# Mutating a minibinder against an acylphosphatase

An arginine beside a glycine-rich loop marked the binding site on this target, an acylphosphatase from Planctomycetota. In this enzyme family, the arginine and loop cradle the substrate's phosphate.

Target sequence, possibly one domain of the protein: MSETHPQSECQRVVVFYAGTVQGVGFRATTKRIAKNHAVTGWVRNEDDGRVQLQTQGNTQAVDGFLGEIASTLAHRIETMTKQAAPVQQDESDFSIQRKLWMQKWSN

Starting 76-residue minibinder: MSKLFKKAVKVFKKAKKEYPEFFKSDEGILAVVLGIVEERNPLKNFEEMKKEVKKMSKVEKNDLRDMALELKAEIQ

Predicted complex (target, then binder):
Amino acid sequence: MSETHPQSECQRVVVFYAGTVQGVGFRATTKRIAKNHAVTGWVRNEDDGRVQLQTQGNTQAVDGFLGEIASTLAHRIETMTKQAAPVQQDESDFSIQRKLWMQKWSN
Amino acid sequence: MSKLFKKAVKVFKKAKKEYPEFFKSDEGILAVVLGIVEERNPLKNFEEMKKEVKKMSKVEKNDLRDMALELKAEIQ
């Protein structure tokens, strides 16, 4: 499999999902999907009812990841916003973030 | 699966088997999960955990609800 310079560029995105997105397994589904793509990052419930996703990888991996989320969870998502963000060094996995007092109970 | 999460699965499974009535409402399920994450035996503290759930914020309840879904998936 060959890599080209433009397709190998690392990018990070911040994505917010609104809709019926909290308490319905959205974050767990997102983490499962992430395993199919060469991405790192995290996904979190927000106090305002939205879900925030931050994820990074090459353009193909990030676009594929976001596309699979959109198709799998279309019935939950009313709106989605995406913004570029600086790439994070030393991020090696994809995780679910929870309130601090329960974070240790992560699967 | 993390070691702590495996412990949570065992407690959740025992609670569902021995006290199915706790699982007849959303609040009851959340009370069990809250007991697990606070390490307060939910089988002995169910009514107190229910009272605490009623006081929790929407996002906190949704975090517990999401964990309940993860636990349910593991006890099949």
């Amino acid at each position: 499999m060959s890599e080209t310079h433009p397709q190998s560029e690392c990018q990070r995105v911040v994505v917010f999902y609104a809709g019926t997105v909290q308490g319905v397994g959205f974050r767990a589904t997102t983490k499962r999907i992430a395993k199919n793509h060469a991405v790192t990052g995290w996904v979190r419930n927000e106090d305002d009812g939205r879900v925030q996703l931050q994820t990074q990888g090459n353009t193909q991996a990030v676009d594929g990841f976001l596309g699979e989320i959109a198709s799998t969870l279309a019935h939950r998502i009313e709106t989605m916003t995406k913004q570029a963000a600086p790439v994070q060094q030393d991020e090696s996995d994809f995780s679910i973030q929870r309130k601090l007092w329960m974070q240790k109970w992560s699967n | 699966m993390s070691k702590l999460f495996k412990k949570a699965v065992k407690v959740f499974k025992k609670a569902k088997k021995e006290y199915p009535e706790f699982f007849k409402s959303d609040e009851g399920i959340l009370a069990v999960v809250l007991g697990i994450v606070e390490e307060r035996n939910p089988l002995k503290n169910f009514e107190e955990m229910k009272k605490e759930v009623k006081k929790m914020s929407k996002v906190e309840k949704n975090d517990l609800r999401d964990m309940a879904l993860e636990l349910k998936a593991e006890i099949q």

All structures and effects described here came from computational prediction, and none was measured.

The binder's fifth helix lay along the target's Gln22–Gly25 loop and Arg27, while its first and third helices met the target's Trp101 and Trp105. Each mutant was made from the current lead, initially the starting design, and compared with it. Disfavored mutants were discarded. Mutations came in threes, so explanations involving any single one are inferences.

## Val37Met, Glu60Asp, Leu69Asn

This mutant was a poorer predicted binder than the starting design. It had no reliable docked structure, leaving only the old contacts as clues. Binder Val37 had rested against the target's Trp101 and Trp105, Glu60 against target Lys99, and Leu69 against target Val24. A polar asparagine may have been a poor partner for that valine.

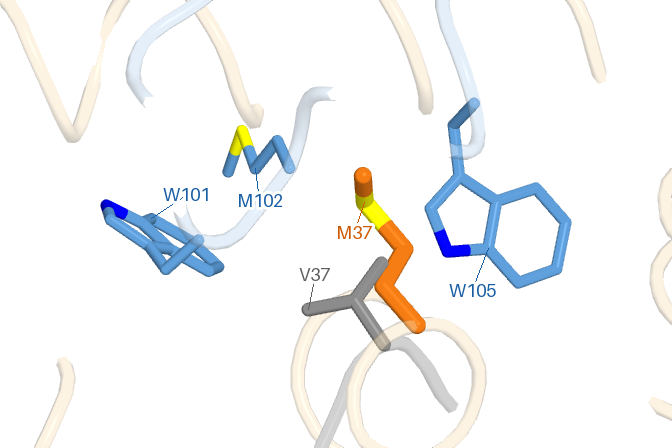
Val37Met near target Trp101, Met102 and Trp105, with the old side chain gray, the new one orange and target residues blue. The close-ups each come from a single predicted structure, whose polar contacts are dashed; the text goes by what most predictions agree on, which may be fewer bonds.

## Phe5Met, Arg65Glu, Leu69Phe

The calculation disfavored this combination and could not place it with confidence. Binder Phe5 had touched the target's last two residues, while Arg65 and Leu69 lay against target Gly23 and Val24. Reversing a charge and adding a ring beside that loop may have spoiled the fit.

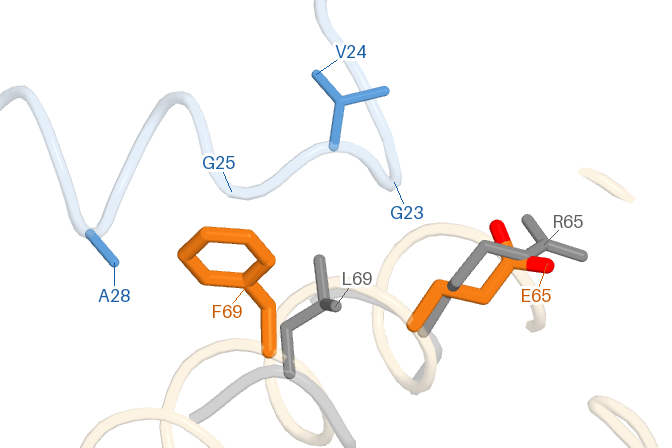
Leu69Phe and Arg65Glu beside target Gly23, Val24, Gly25 and Ala28.

## Leu4Phe, Phe5Met, Glu60Asp

This trio scored far above the starting design and became the current lead. Binder Phe4 kept leucine's contacts with target Lys104 and Trp105, and Met5 moved from the target's tail to Trp105. The shorter Asp60 added a salt bridge to target Lys99 and touched Trp101. Better charge pairing and tryptophan packing plausibly outweighed losses elsewhere, including two hydrogen bonds. Phe5Met and Glu60Asp had each appeared in a losing mutant, which shows how a set can hide the worth of its members.

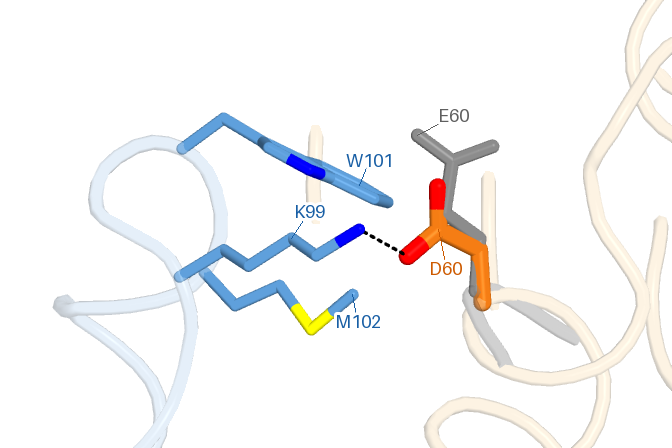
Glu60Asp with target Lys99, Trp101 and Met102.

## Tyr19His, Glu38Asp, Leu64His

These mutations gave a poorer predicted binder than the current lead. Binder position 19 stayed clear of the target, position 38 lost its faint contact with target Trp101, and His64 newly met target Leu100. Meanwhile, the binder's Leu34 and Met56 left Trp101, and its Val37 left Trp105. The reduced hydrophobic packing may explain the decline.

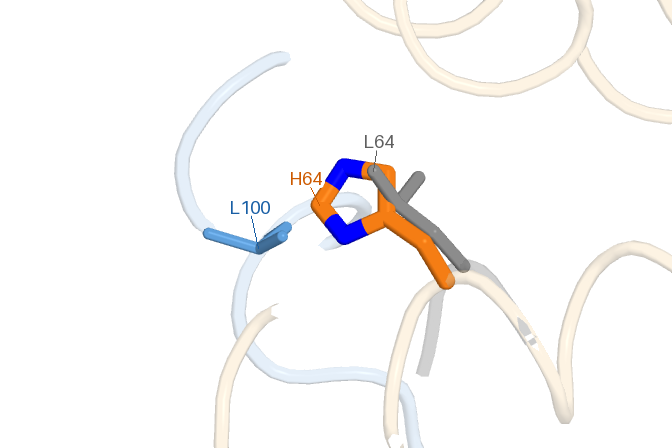
Leu64His next to target Leu100.

## Phe4Trp, Asp60Arg, Asp66Phe

The mutant scored far below the current lead, with no trustworthy binding pose. Binder Asp66 had hydrogen-bonded to the backbone of target Gly23, Val24 and Gly25 and paired with Arg27, much as a phosphate might. Phenylalanine could do neither. Arg60 also put a positive charge where target Lys99 had found an acid, and Trp4 added bulk where Phe4 had met target Trp105.

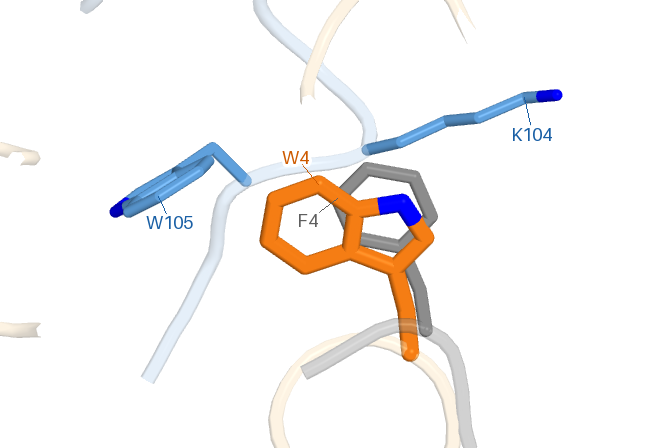
Phe4Trp laid onto the earlier design's pose, near target Lys104 and Trp105.

## Leu43Glu, Met49Ile, Ala73Glu

This set was strongly favored by the calculation and became the current lead. None of the three binder positions had been in steady contact, and only Glu73 gained a partner, forming a salt bridge with target Arg32. The pose also shifted, bringing binder Phe4 and Met5 onto target Trp101 while Leu34 and Val37 lost tryptophan contacts. The new charge pair was an appealing explanation, although the other two mutations could have acted through the binder's fold.

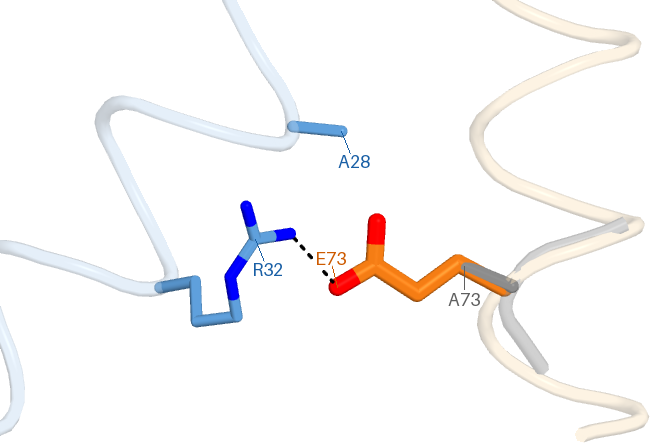
Ala73Glu near target Ala28 and Arg32, with the old binder laid onto the new pose.

## Arg65Lys, Met67Phe, Glu70Tyr

A much weaker binder was expected from these changes, and its position was uncertain. Binder Glu70 had bridged target Arg27 and Arg98, salt bridges that tyrosine could not make. Flexible Met67 had fitted among target Arg98, Leu100 and Trp101, where a rigid ring might not. Arg65Lys kept the charge beside target Gly23.

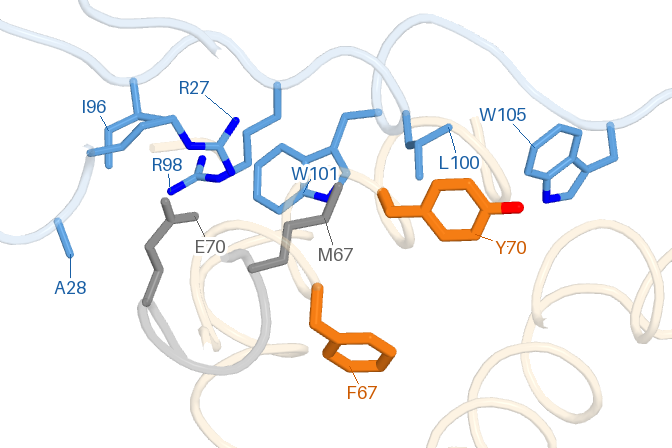
Glu70Tyr and Met67Phe laid onto the earlier design's pose, near target Arg27, Arg98, Leu100 and Trp101.

## Met5Val, Glu38Arg, Glu70Lys

The calculation heavily disfavored this mutant and found no dependable pose. Binder Lys70 replaced the acid between two target arginines with a charge likely to repel them. Valine also shortened the side chain that had reached target Trp101, whereas Glu38 had no stable contact to lose.

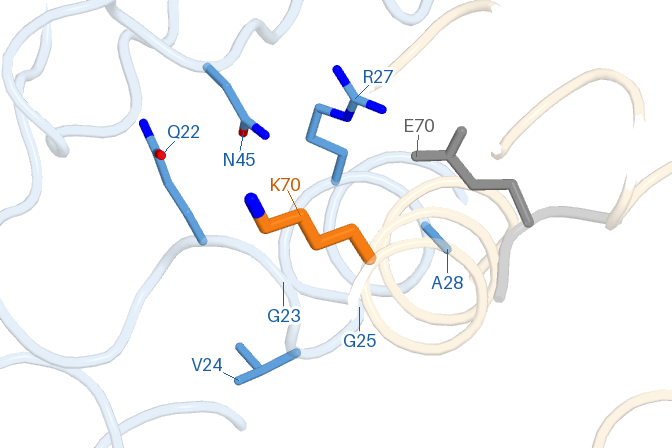
Glu70Lys laid onto the earlier design's pose, near target Gly25, Arg27 and Ala28.

## Asn62Ser, Arg65Lys, Leu69Phe

This combination fell far below the current lead and could not be docked reliably. All three binder positions had lined the target loop, with Asn62 at Gln22 and Gly23, Arg65 at Gly23, and Leu69 at Val24. The chemical changes were modest, suggesting that this surface was sensitive to shape.

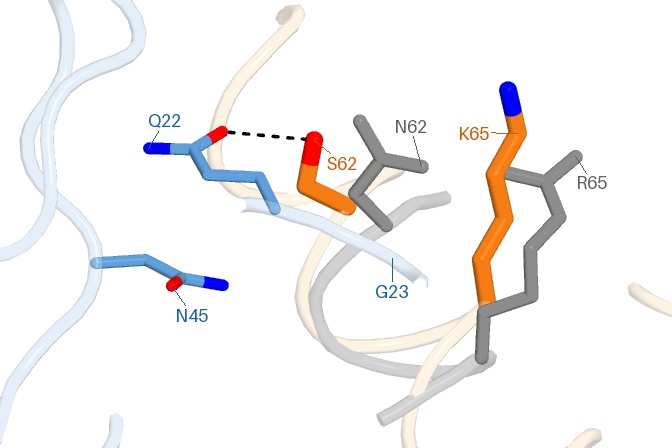
Asn62Ser and Arg65Lys beside target Gln22, Gly23 and Asn45.

## Asn62Glu, Arg65Lys, Asp66Glu

The result was a far poorer predicted binder with no settled pose. Binder Asp66 had hydrogen-bonded to the target loop's backbone and to Asn45. Glutamate kept the charge, but its extra carbon may have misplaced the carboxylate. Glu62 also added a second acid beside the loop, and Lys65 altered the residue that had touched target Gly23.

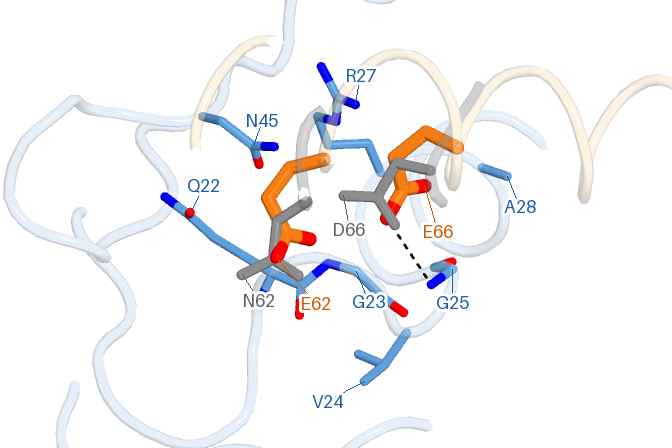
Asp66Glu and Asn62Glu with the target's Gln22–Gly25 loop, Arg27 and Asn45.

## Glu38Gln, Asp66Val, Glu70Asp

These mutations scored far below the current lead, without a credible complex. Valine's side chain could not accept the target loop's hydrogen bonds, and binder Asp70 may have been too short to span target Arg27 and Arg98. Binder position 38 had been out of steady contact.

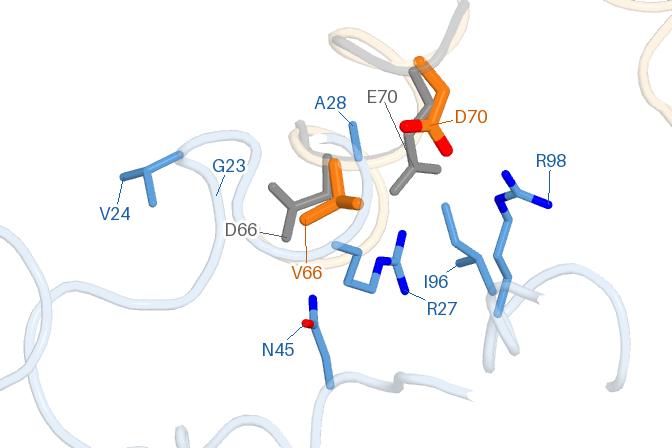
Glu70Asp and Asp66Val laid onto the earlier design's pose, near target Gly23, Val24, Arg27, Asn45 and Arg98.

## Phe4Tyr, Glu38Asn, Val59Leu

This mutant was expected to bind much more weakly. Binder Tyr4 touched target Lys104 instead of Trp101, Leu59 lost valine's contact with target Asp47, and Asn38 made no lasting contact. Binder Met5 also left Trp101, and Asp63 traded target Arg27 for Lys99 and Asn45. Small mutations thus seemed to have disturbed both the tryptophan packing and the polar network.

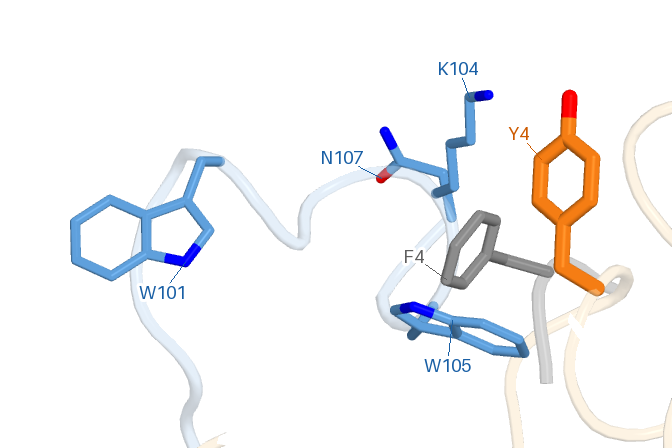
Phe4Tyr among target Trp101, Lys104, Trp105 and Asn107.

## Asn62Glu, Leu69Glu, Glu73Lys

The calculation strongly disfavored this set and left its placement unresolved. Binder Lys73 reversed the charge that had paired with target Arg32. The two glutamates put acids where binder Asn62 had met target Gln22 and Gly23 and where Leu69 had covered hydrophobic Val24. Any of these could have been costly.

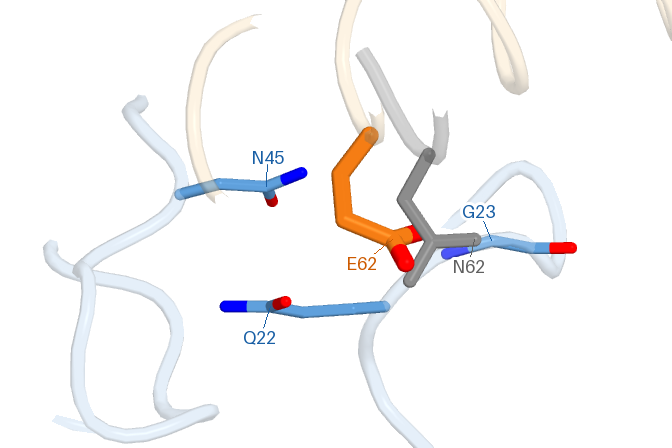
Asn62Glu near target Gln22, Gly23 and Asn45.

## Met67Phe, Glu73Lys, Glu74Lys

This trio was a much poorer predicted binder, with no convincing pose. Binder Glu74 had lacked a steady partner, but losing it along with Glu73 made the helix more positive near target Arg32. Repulsion was plausible, as was crowding by binder Phe67 in methionine's place against target Arg98, Leu100 and Trp101.

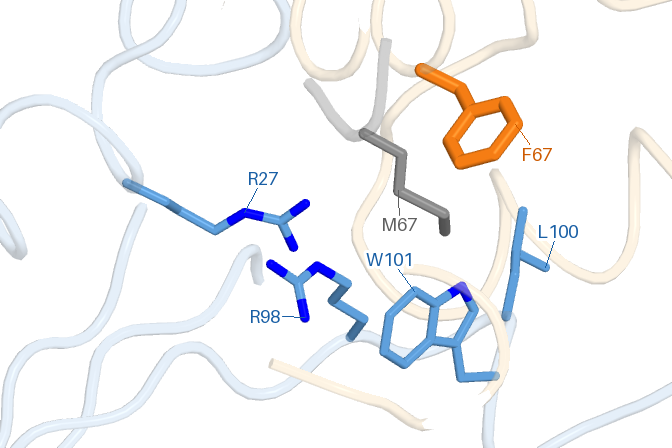
Met67Phe laid onto the earlier design's pose, near target Arg27, Arg98, Leu100 and Trp101.

## Tyr19His, Glu39Tyr, Asp63Gln

This mutant scored above the current lead and replaced it. Binder positions 19 and 39 made no steady target contact before or after. Asp63 had formed a salt bridge with target Arg27 and a hydrogen bond to the Leu100 backbone; Gln63 instead hydrogen-bonded to Arg27 and lay against Trp101. Binder Val37 regained target Trp105, while Phe4 moved to Met102 and Met5 left Trp101. A longer, neutral amide may have suited this border between charged and aromatic surfaces, though the contacts did not fully explain the gain.

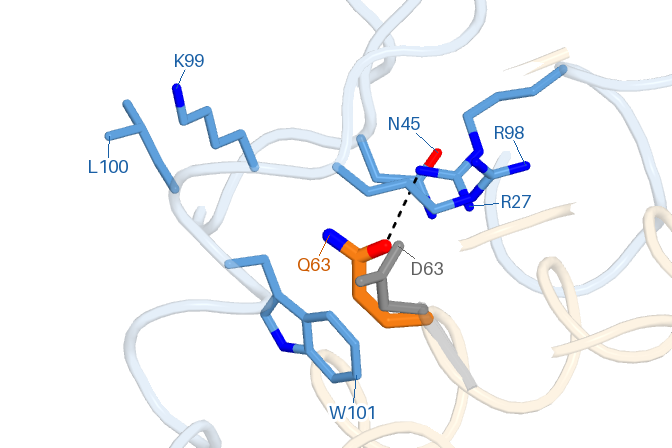
Asp63Gln with target Arg27, Asn45, Leu100 and Trp101.

## Glu38Leu, Asn62Leu, Gln63Tyr

These changes scored far below the current lead and yielded no reliable complex. Binder Glu38 had only grazed target Trp105. Leu62 removed a polar group beside target Gln22 and Gly23, and Tyr63 may have been too bulky for glutamine's place between target Arg27 and Trp101.

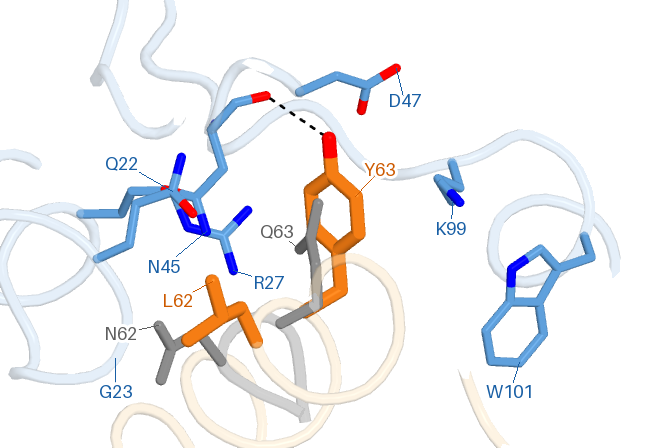
Gln63Tyr and Asn62Leu near target Gln22, Gly23, Arg27 and Trp101.

## The final design and what the target wants

The best design carried Leu4Phe, Phe5Met, Tyr19His, Glu39Tyr, Leu43Glu, Met49Ile, Glu60Asp, Asp63Gln and Ala73Glu. It was a far better predicted binder than the starting design, with a confidently modelled interface.

Final sequence: MSKFMKKAVKVFKKAKKEHPEFFKSDEGILAVVLGIVEYRNPEKNFEEIKKEVKKMSKVDKNQLRDMALELKEEIQ

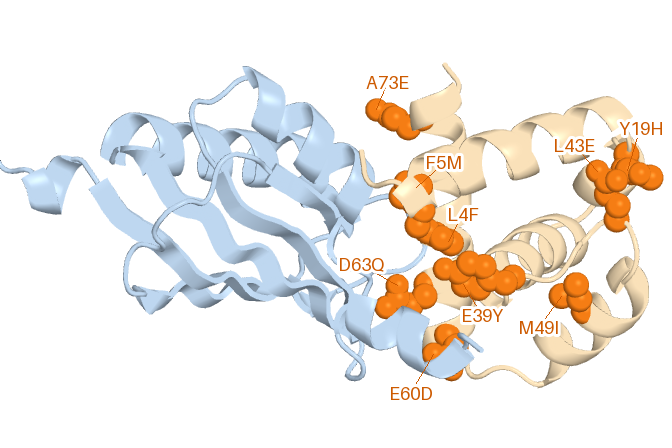
The final complex, with the target pale blue, the binder pale orange and side chains that differ from the start shown as orange spheres.

The predictions favored a fifth helix with precisely placed acids: binder Asp66 for the target's Gly23–Gly25 backbone and Asn45, Glu70 for Arg27 and Arg98, and Glu73 for Arg32. Binder Asp60 finished paired with target Lys104, and Gln63 linked target Arg27 and Trp101. Along the target loop, the calculation preferred to keep binder Asn62, Arg65 and Leu69.

Hydrophobic side chains completed the modelled interface. Binder Leu34, Val37, Met56 and Leu64 covered the two target tryptophans, Phe4 met target Met102, and Met5 and Met67 lay against target Arg98.

The predictions argued against positive charges at binder positions 60, 70 and 73, changes in the length of the acids at 66 and 70, and aromatic rings at 63, 66, 67, 69 and 70. Each of these warnings rested on mutations made in combination.